The binder covers a largely hydrophobic, helical patch on a helix-turn-helix transcriptional regulator from Endozoicomonas atrinae, along with the polar rim and an adjoining acidic loop. Every structure, gain, loss and tie described here is a computed estimate rather than a measurement.

Target sequence: MGIERLIDTECLLQWTGYATLDELERFLKRQNIRYAKTGKDRLVTTQAAIDACFLQLPGNTEDDELIRAAEVEKLTGLNRMAIHRAERDGKFPNRIQIGPRSVAWKRSEITAWVEHRRLG

Starting binder: QNSSYLSSISGLQRLISKAERYRKRLKIQLKAISGGDKKRSREIIAELRFTSFFIKYYKKRLKELKAA

Modelled complex:
């Protein structure tokens, strides 16, 4: 399914296993999934709202690719000294200790930092 | 917004990885409460069904992107 479409009550009941609209509505609220009520017995949402739910899941720090300073320099255009200065300013992504003398960064945080500066 | 993030191989791989880790945590939670809280167990089961369906959906989308 490559086209954004409304996702209706019947799909949501099937995907959750719930039997009632009340249970489904409580589920959507608990998962922080945006939805609309379009009648007495209908709830609708969008693929985008569901995608947002999964994008917000914790684990970005646990599953994200870890990259070392050389790749950070390549992605940011900063040399090692400029990276240290950016970290001291407090807005650069935090380093992660991965060994006694080894640090890394999350690729997603580095790319987001670069993108924020470009849009800024 | 940058909606193209979910249209990329790397974006989908990261999303799938997050969803799979979440599913694993849900399974651990369900096992830990083992009949002690029936309402909470039903909630976790619904979350597992929902998450499993979308992991399969995102994996299908990833396969289609790689084949293109």
């Amino acid at each position: 399914m490559g086209i954004e479409r409304l996702i209706d009550t019947e799909c949501l009941l099937q995907w959750t296993g719930y039997a009632t609209l009340d249970e489904l509505e409580r589920f959507l609220k608990r998962q922080n999934i945006r939805y609309a009520k379009t009648g007495k017995d209908r709830l609708v949402t969008t693929q985008a709202a569901i995608d947002a739910c999964f994008l917000q899941l914790p684990g970005n720090t646990e599953d994200d690719e870890l990259i070392r300073a050389a790749e950070v320099e390549k992605l940011t255009g900063l040399n090692r000294m400029a990276i240290h200065r950016a970290e001291r300013d407090g807005k650069f992504p935090n380093r992660i200790q991965i060994g006694p003398r080894s640090v890394a960064w999350k690729r997603s945080e580095i790319t987001a930092w670069v993108e924020h500066r470009r849009l800024g | 917004q940058n909606s193209s993030y979910l249209s990329s191989i790397s974006g989908l791989q990261r999303l799938i990885s997050k969803a799979e880790r979440y599913r694993k945590r849900l399974k651990i939670q369900l096992k830990a409460i083992s009949g002690g809280d029936k309402k909470r167990s039903r909630e976790i089961i619904a979350e597992l069904r929902f998450t499993s369906f979308f992991i399969k959906y995102y994996k299908k989308r990833l396969k289609e992107l790689k084949a293109a």

The binder has three helices. Each design mutates the incumbent, the best binder so far, beginning with this one. Residues belong to the binder unless marked as the target's.

## Design 1

Problem: What follows from histidine in place of Arg21 and aspartate in place of Tyr58?

Solution: Computed binding goes down. Helix 2 loses the salt bridge from Arg21 to target Asp63. On helix 3, Tyr58 hydrogen-bonds to target Asp51 and rests on target Phe54, whereas aspartate sets a negative charge beside that acid, probably repelling it.

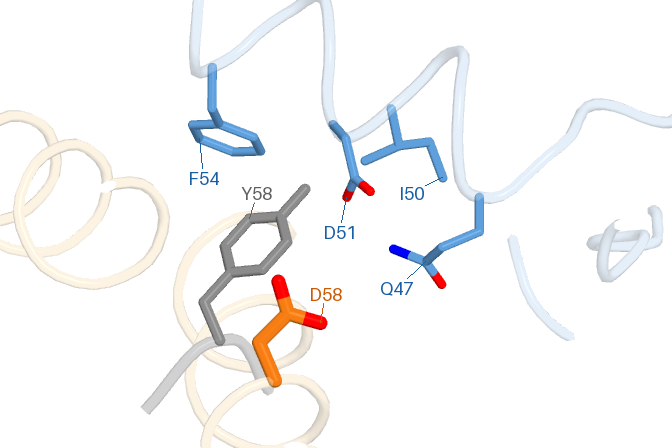
Aspartate in place of Tyr58 near target Asp51 and Phe54, with the old side chain gray, the new orange and the target blue. Dashes in these pictures mark polar contacts in a single prediction; the text follows the consensus of the predictions, so the two can differ.

## Design 2

Problem: How does helix 3 take aspartate in place of Glu47, histidine in place of Phe53 and proline in place of Phe54?

Solution: The set is predicted to be tolerated, and the incumbent stays. Asp47 trades packing for a salt bridge to target Arg30, and His53 adds a hydrogen bond to target Trp15. Pro54 still meets target Trp15, Ile50 and Phe54, though proline's tendency to strain helices may offset any gains.

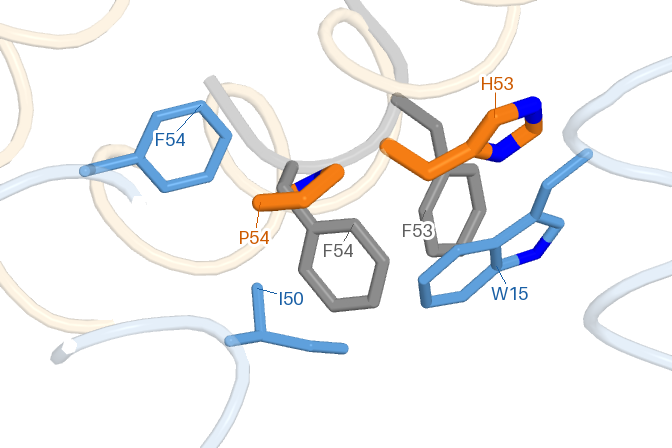
Proline and histidine in place of Phe54 and Phe53, by target Trp15, Ile50 and Phe54.

## Design 3

Problem: What about threonine in place of Arg14 and alanine in place of Arg61?

Solution: A much weaker binder is expected. Neither arginine holds the target steadily, and Thr14 only grazes target Leu55. The binder shifts and Leu6 leaves target Asp51 and Leu55, for reasons the mutated residues' contacts do not reveal.

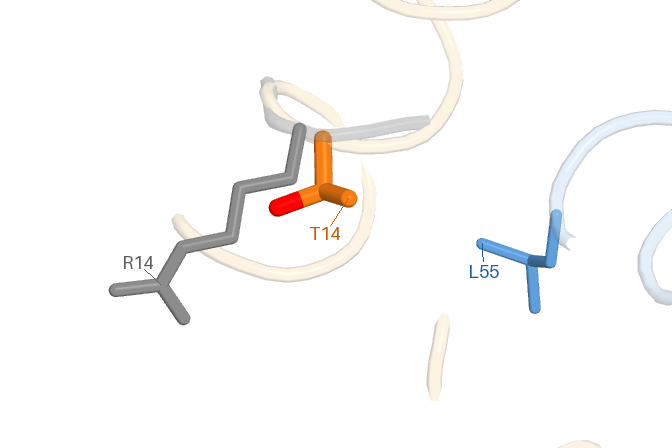
Threonine in place of Arg14, near target Leu55.

## Design 4

Problem: How do alanine in place of Arg14, tryptophan in place of Tyr22 and glutamine in place of Arg61 fare?

Solution: They come out far behind in the prediction. Trp22 lies against target Leu57 as tyrosine does, and the other two sites stay off the target. Leu6 again loses its hold, hinting that one or both arginines matter indirectly.

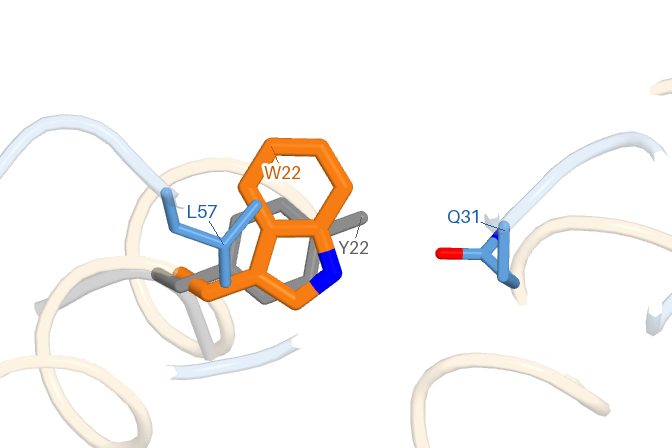
Tryptophan in place of Tyr22, by target Gln31 and Leu57.

## Design 5

Problem: What happens with isoleucine in place of Ala19 and leucine in place of Phe50?

Solution: Computed binding falls sharply. Ile19 keeps alanine's contact with target Phe54. Phe50 nestles among target Thr16, Phe27, Ile33, Ile50 and Phe54, with a backbone hydrogen bond to target Trp15. Leu50 reaches only target Trp15 and Phe27, so an underfilled pocket is the likely cause.

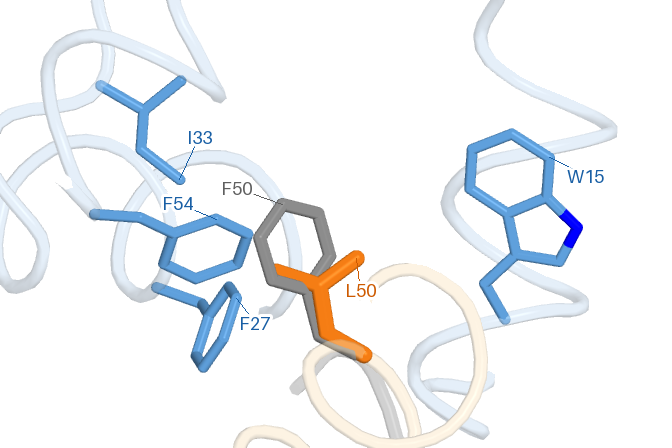
Leucine in place of Phe50, among target Trp15, Phe27, Ile33 and Phe54.

## Design 6

Problem: What comes of histidine in place of Arg14, glutamine in place of Arg21 and histidine in place of Ala46?

Solution: Computed binding holds about level, and the incumbent remains. In a shifted pose, the salt bridge to target Asp63 disappears while His46 hydrogen-bonds to the backbone of target Thr16, perhaps compensating. His14 merely brushes target Leu55, and arginine is evidently not always needed there.

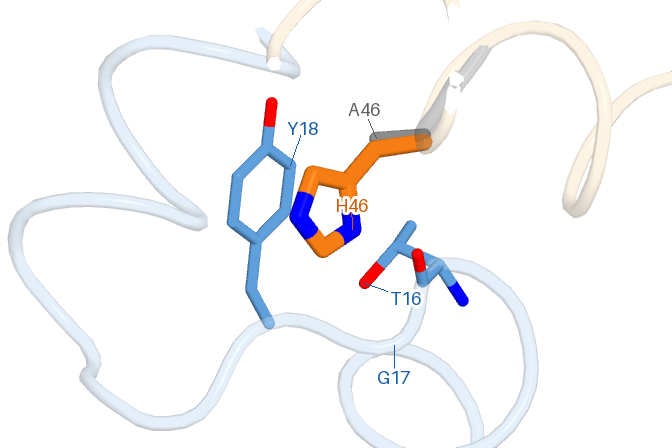
Histidine in place of Ala46, by target Thr16, Gly17 and Tyr18.

## Design 7

Problem: How does helix 2 respond to leucine in place of Ala19 and arginine in place of Ile28?

Solution: The pair is predicted to be advantageous and becomes the incumbent. Leu19 offers target Phe54 more hydrophobic surface than alanine. Arg28 forms a salt bridge with target Glu62 in the acidic loop, where isoleucine has no lasting contact. Either mutation, or both, could be responsible.

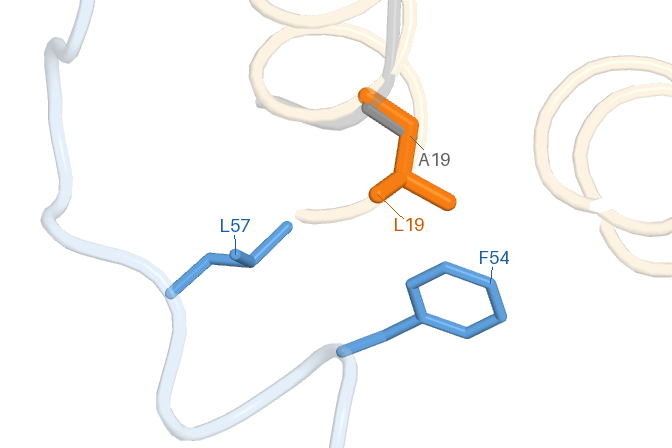
Leucine in place of Ala19, by target Phe54 and Leu57.

## Design 8

Problem: What is the effect of phenylalanine in place of Leu6 and isoleucine in place of Arg25?

Solution: This design is expected to be a weaker binder. Phe6 keeps leucine's partners, target Asp51 and Leu55, but Leu15 loses the latter. Ile25 touches target Thr61 and Glu62, yet removes a positive charge that probably suits this loop.

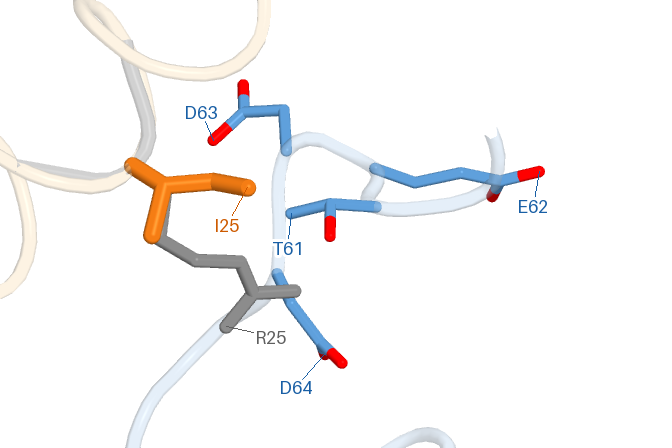
Isoleucine in place of Arg25, by target Thr61, Glu62, Asp63 and Asp64.

## Design 9

Problem: What results from glutamine in place of Arg49 and valine in place of Phe50?

Solution: The prediction puts it far behind, in a different pose. Gln49 gives up arginine's packing on target Thr16 and Gly17, and Val50 meets only target Phe27 and Gln31. As with leucine, a smaller side chain seems unable to anchor helix 3.

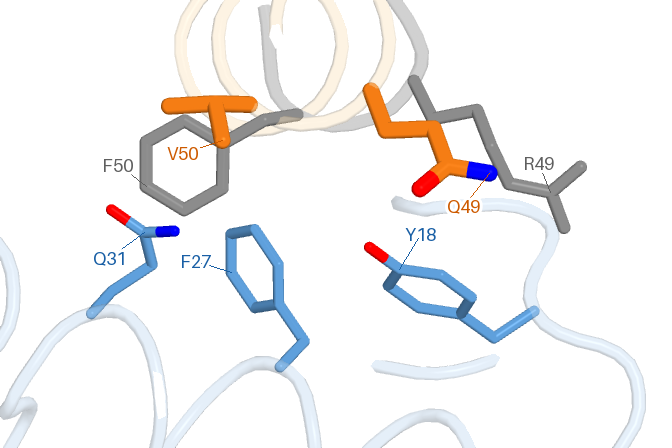
Valine and glutamine in place of Phe50 and Arg49, by target Tyr18, Phe27 and Gln31.

## Design 10

Problem: How do valine in place of Leu15, lysine in place of Tyr22 and glutamate in place of Arg28 perform?

Solution: They are predicted to be damaging. The shorter Val15 keeps target Phe54 but loses target Leu55, and Glu28 forfeits the salt bridge to target Glu62. Lys22 stays on target Leu57 and adds a hydrogen bond to target Gln31, apparently too little to compensate.

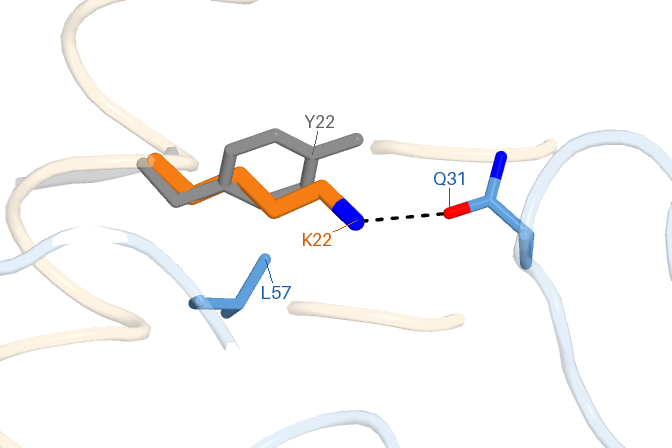
Lysine in place of Tyr22, by target Gln31 and Leu57.

## Design 11

Problem: What about glutamine in place of Arg21 and proline in place of Ala46?

Solution: Computed binding drops. Gln21 loses the hydrogen bond that arginine now makes to the backbone of target Gly59, and Pro46 loses alanine's contact with target Phe27. Since Gln21 is tolerated in design 6, proline distorting helix 3 is a plausible cause.

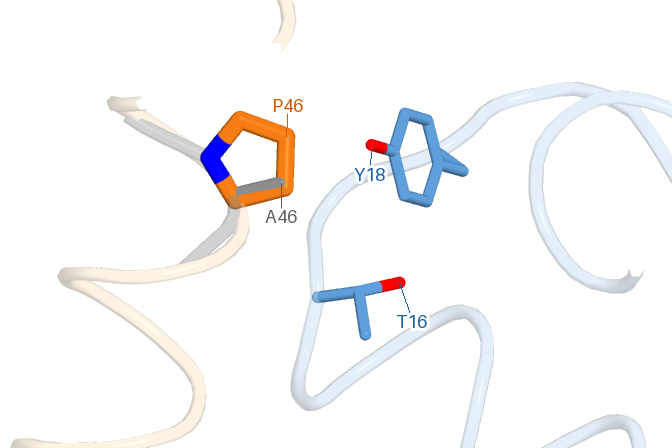
Proline in place of Ala46, by target Thr16 and Tyr18.

## Design 12

Problem: What follows from alanine in place of Ile33, histidine in place of Phe53 and valine in place of Tyr57?

Solution: The prediction is essentially a tie, leaving the incumbent in place. Position 33 is off the interface, and His53 preserves the packing on target Trp15. Val57 lets go of target Gln47, but the binder's Phe54 picks it up.

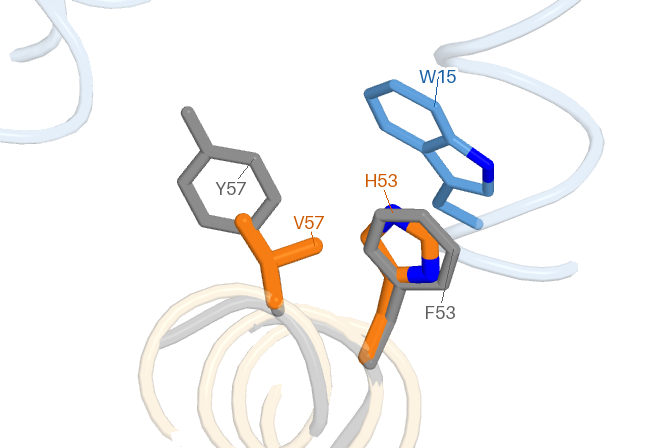
Histidine and valine in place of Phe53 and Tyr57, with target Trp15.

## Design 13

Problem: What happens with aspartate in place of Glu47, histidine in place of Phe53 and histidine in place of Phe54?

Solution: This is expected to be a stronger binder and takes over as incumbent. Asp47 keeps the hydrogen bond to target Gln31 and gains a salt bridge to target Arg30. Both histidines retain their predecessors' packing: His53 on target Trp15, His54 on target Trp15, Ile50 and Phe54. Histidine may suit the helix better than design 2's proline, though the two designs also differ at positions 19 and 28.

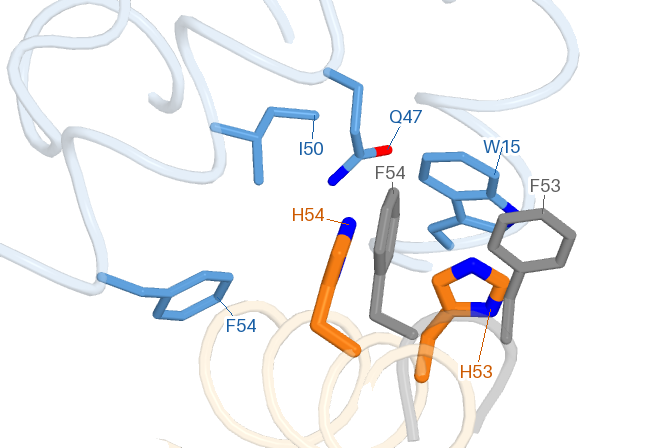
Histidines in place of Phe53 and Phe54, by target Trp15, Gln47, Ile50 and Phe54.

## Design 14

Problem: How do tyrosine in place of Ala46, isoleucine in place of Asp47 and asparagine in place of Tyr58 fare?

Solution: They are predicted to be severely damaging, and the pose shifts. Tyr46 packs on target Gly17 and Tyr18, leaving target Thr16. Ile47 cannot make aspartate's polar bonds to target Arg30 and Gln31, while Asn58 scarcely reaches target Asp51 and loses target Phe54. These losses probably add up.

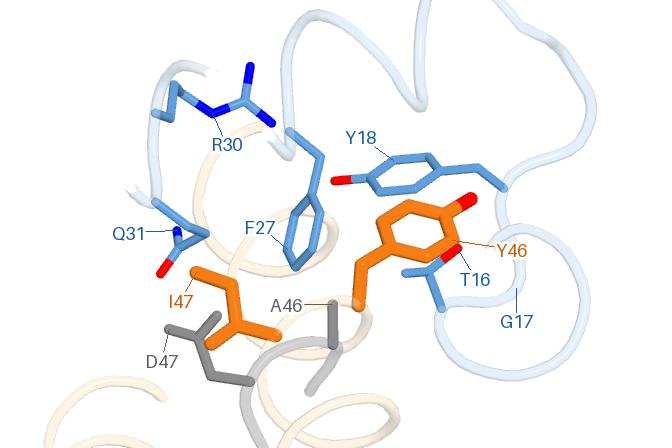
Tyrosine and isoleucine in place of Ala46 and Asp47, by target Tyr18, Phe27, Arg30 and Gln31.

## Design 15

Problem: What comes of aspartate in place of Asn2 and alanine in place of Lys31?

Solution: Computed binding hardly changes despite a shifted pose, so the incumbent stands. Asp2 drops asparagine's contact with target Leu55, which seems dispensable, and position 31 engages the target in neither form.

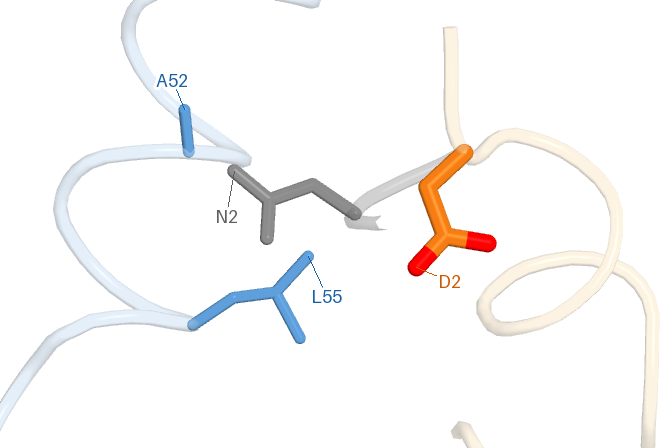
Aspartate in place of Asn2, near target Ala52 and Leu55.

## Design 16

Problem: What about glutamate in place of Ser3, valine in place of Thr51 and glutamate in place of Lys66?

Solution: All three together are predicted to be tolerated, without displacing the incumbent. Glu3 loses a glancing contact with target Met1, Val51 sits more snugly than threonine on target Phe54, and position 66 remains clear of the target.

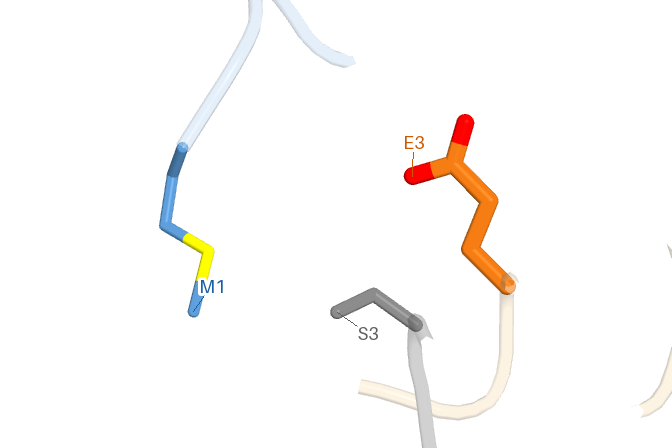
Glutamate in place of Ser3, near target Met1.

## Design 17

Problem: What is the effect of lysine in place of Gln13, arginine in place of Ser17 and arginine in place of Ser41?

Solution: The design draws level in the prediction, and the incumbent is kept. None of these sites steadily touches the target before or after, so the added charges presumably find no partner.

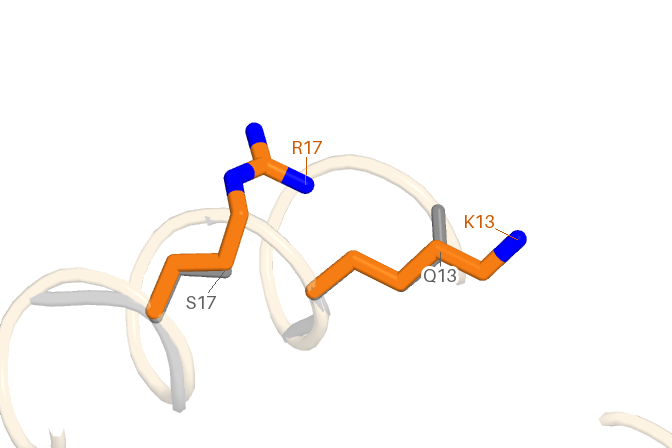
Arginine and lysine in place of Ser17 and Gln13, with no target residue close enough to draw.

## What the target asks of a binder

The best overall is design 13, carrying Leu19, Arg28, Asp47, His53 and His54. It comes out far ahead of the start in the prediction, with a confidently modelled interface.

Final binder: QNSSYLSSISGLQRLISKLERYRKRLKRQLKAISGGDKKRSREIIADLRFTSHHIKYYKKRLKELKAA

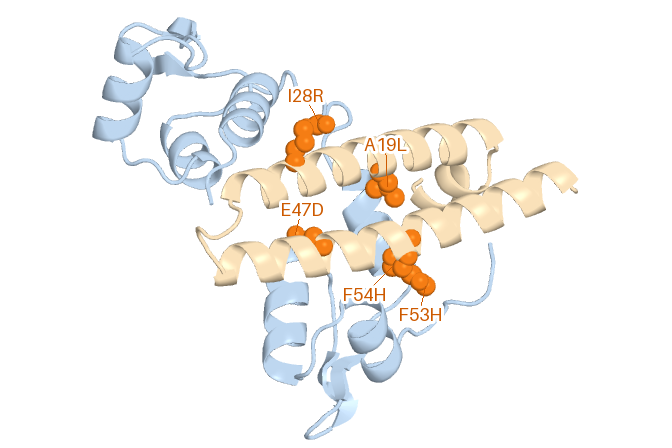
The final complex, with the target pale blue, the binder pale orange and the mutated side chains as orange spheres.

Since the mutations come in groups, individual roles are inferred. The predictions favor a large aromatic at position 50, filling the pocket between target Trp15, Phe27 and Phe54, with histidine rings at 53 and 54 against target Trp15. They favor leucines at 15 and 19 on target Phe54, and Tyr58 both packing there and hydrogen-bonding to target Asp51.

Around this core they favor complementary charge: Glu43 and Asp47 facing target Arg30, and arginines at 21, 25 and 28 toward the acidic loop, where Arg28 pairs with target Asp63 in the final model.

They disfavor shrinking Phe50 or Tyr58, placing acids near target Asp51 or the acidic loop, and probably proline at 46. Both designs lacking Arg61 also fall far behind in the prediction, so even a residue with no steady target contact may be worth keeping.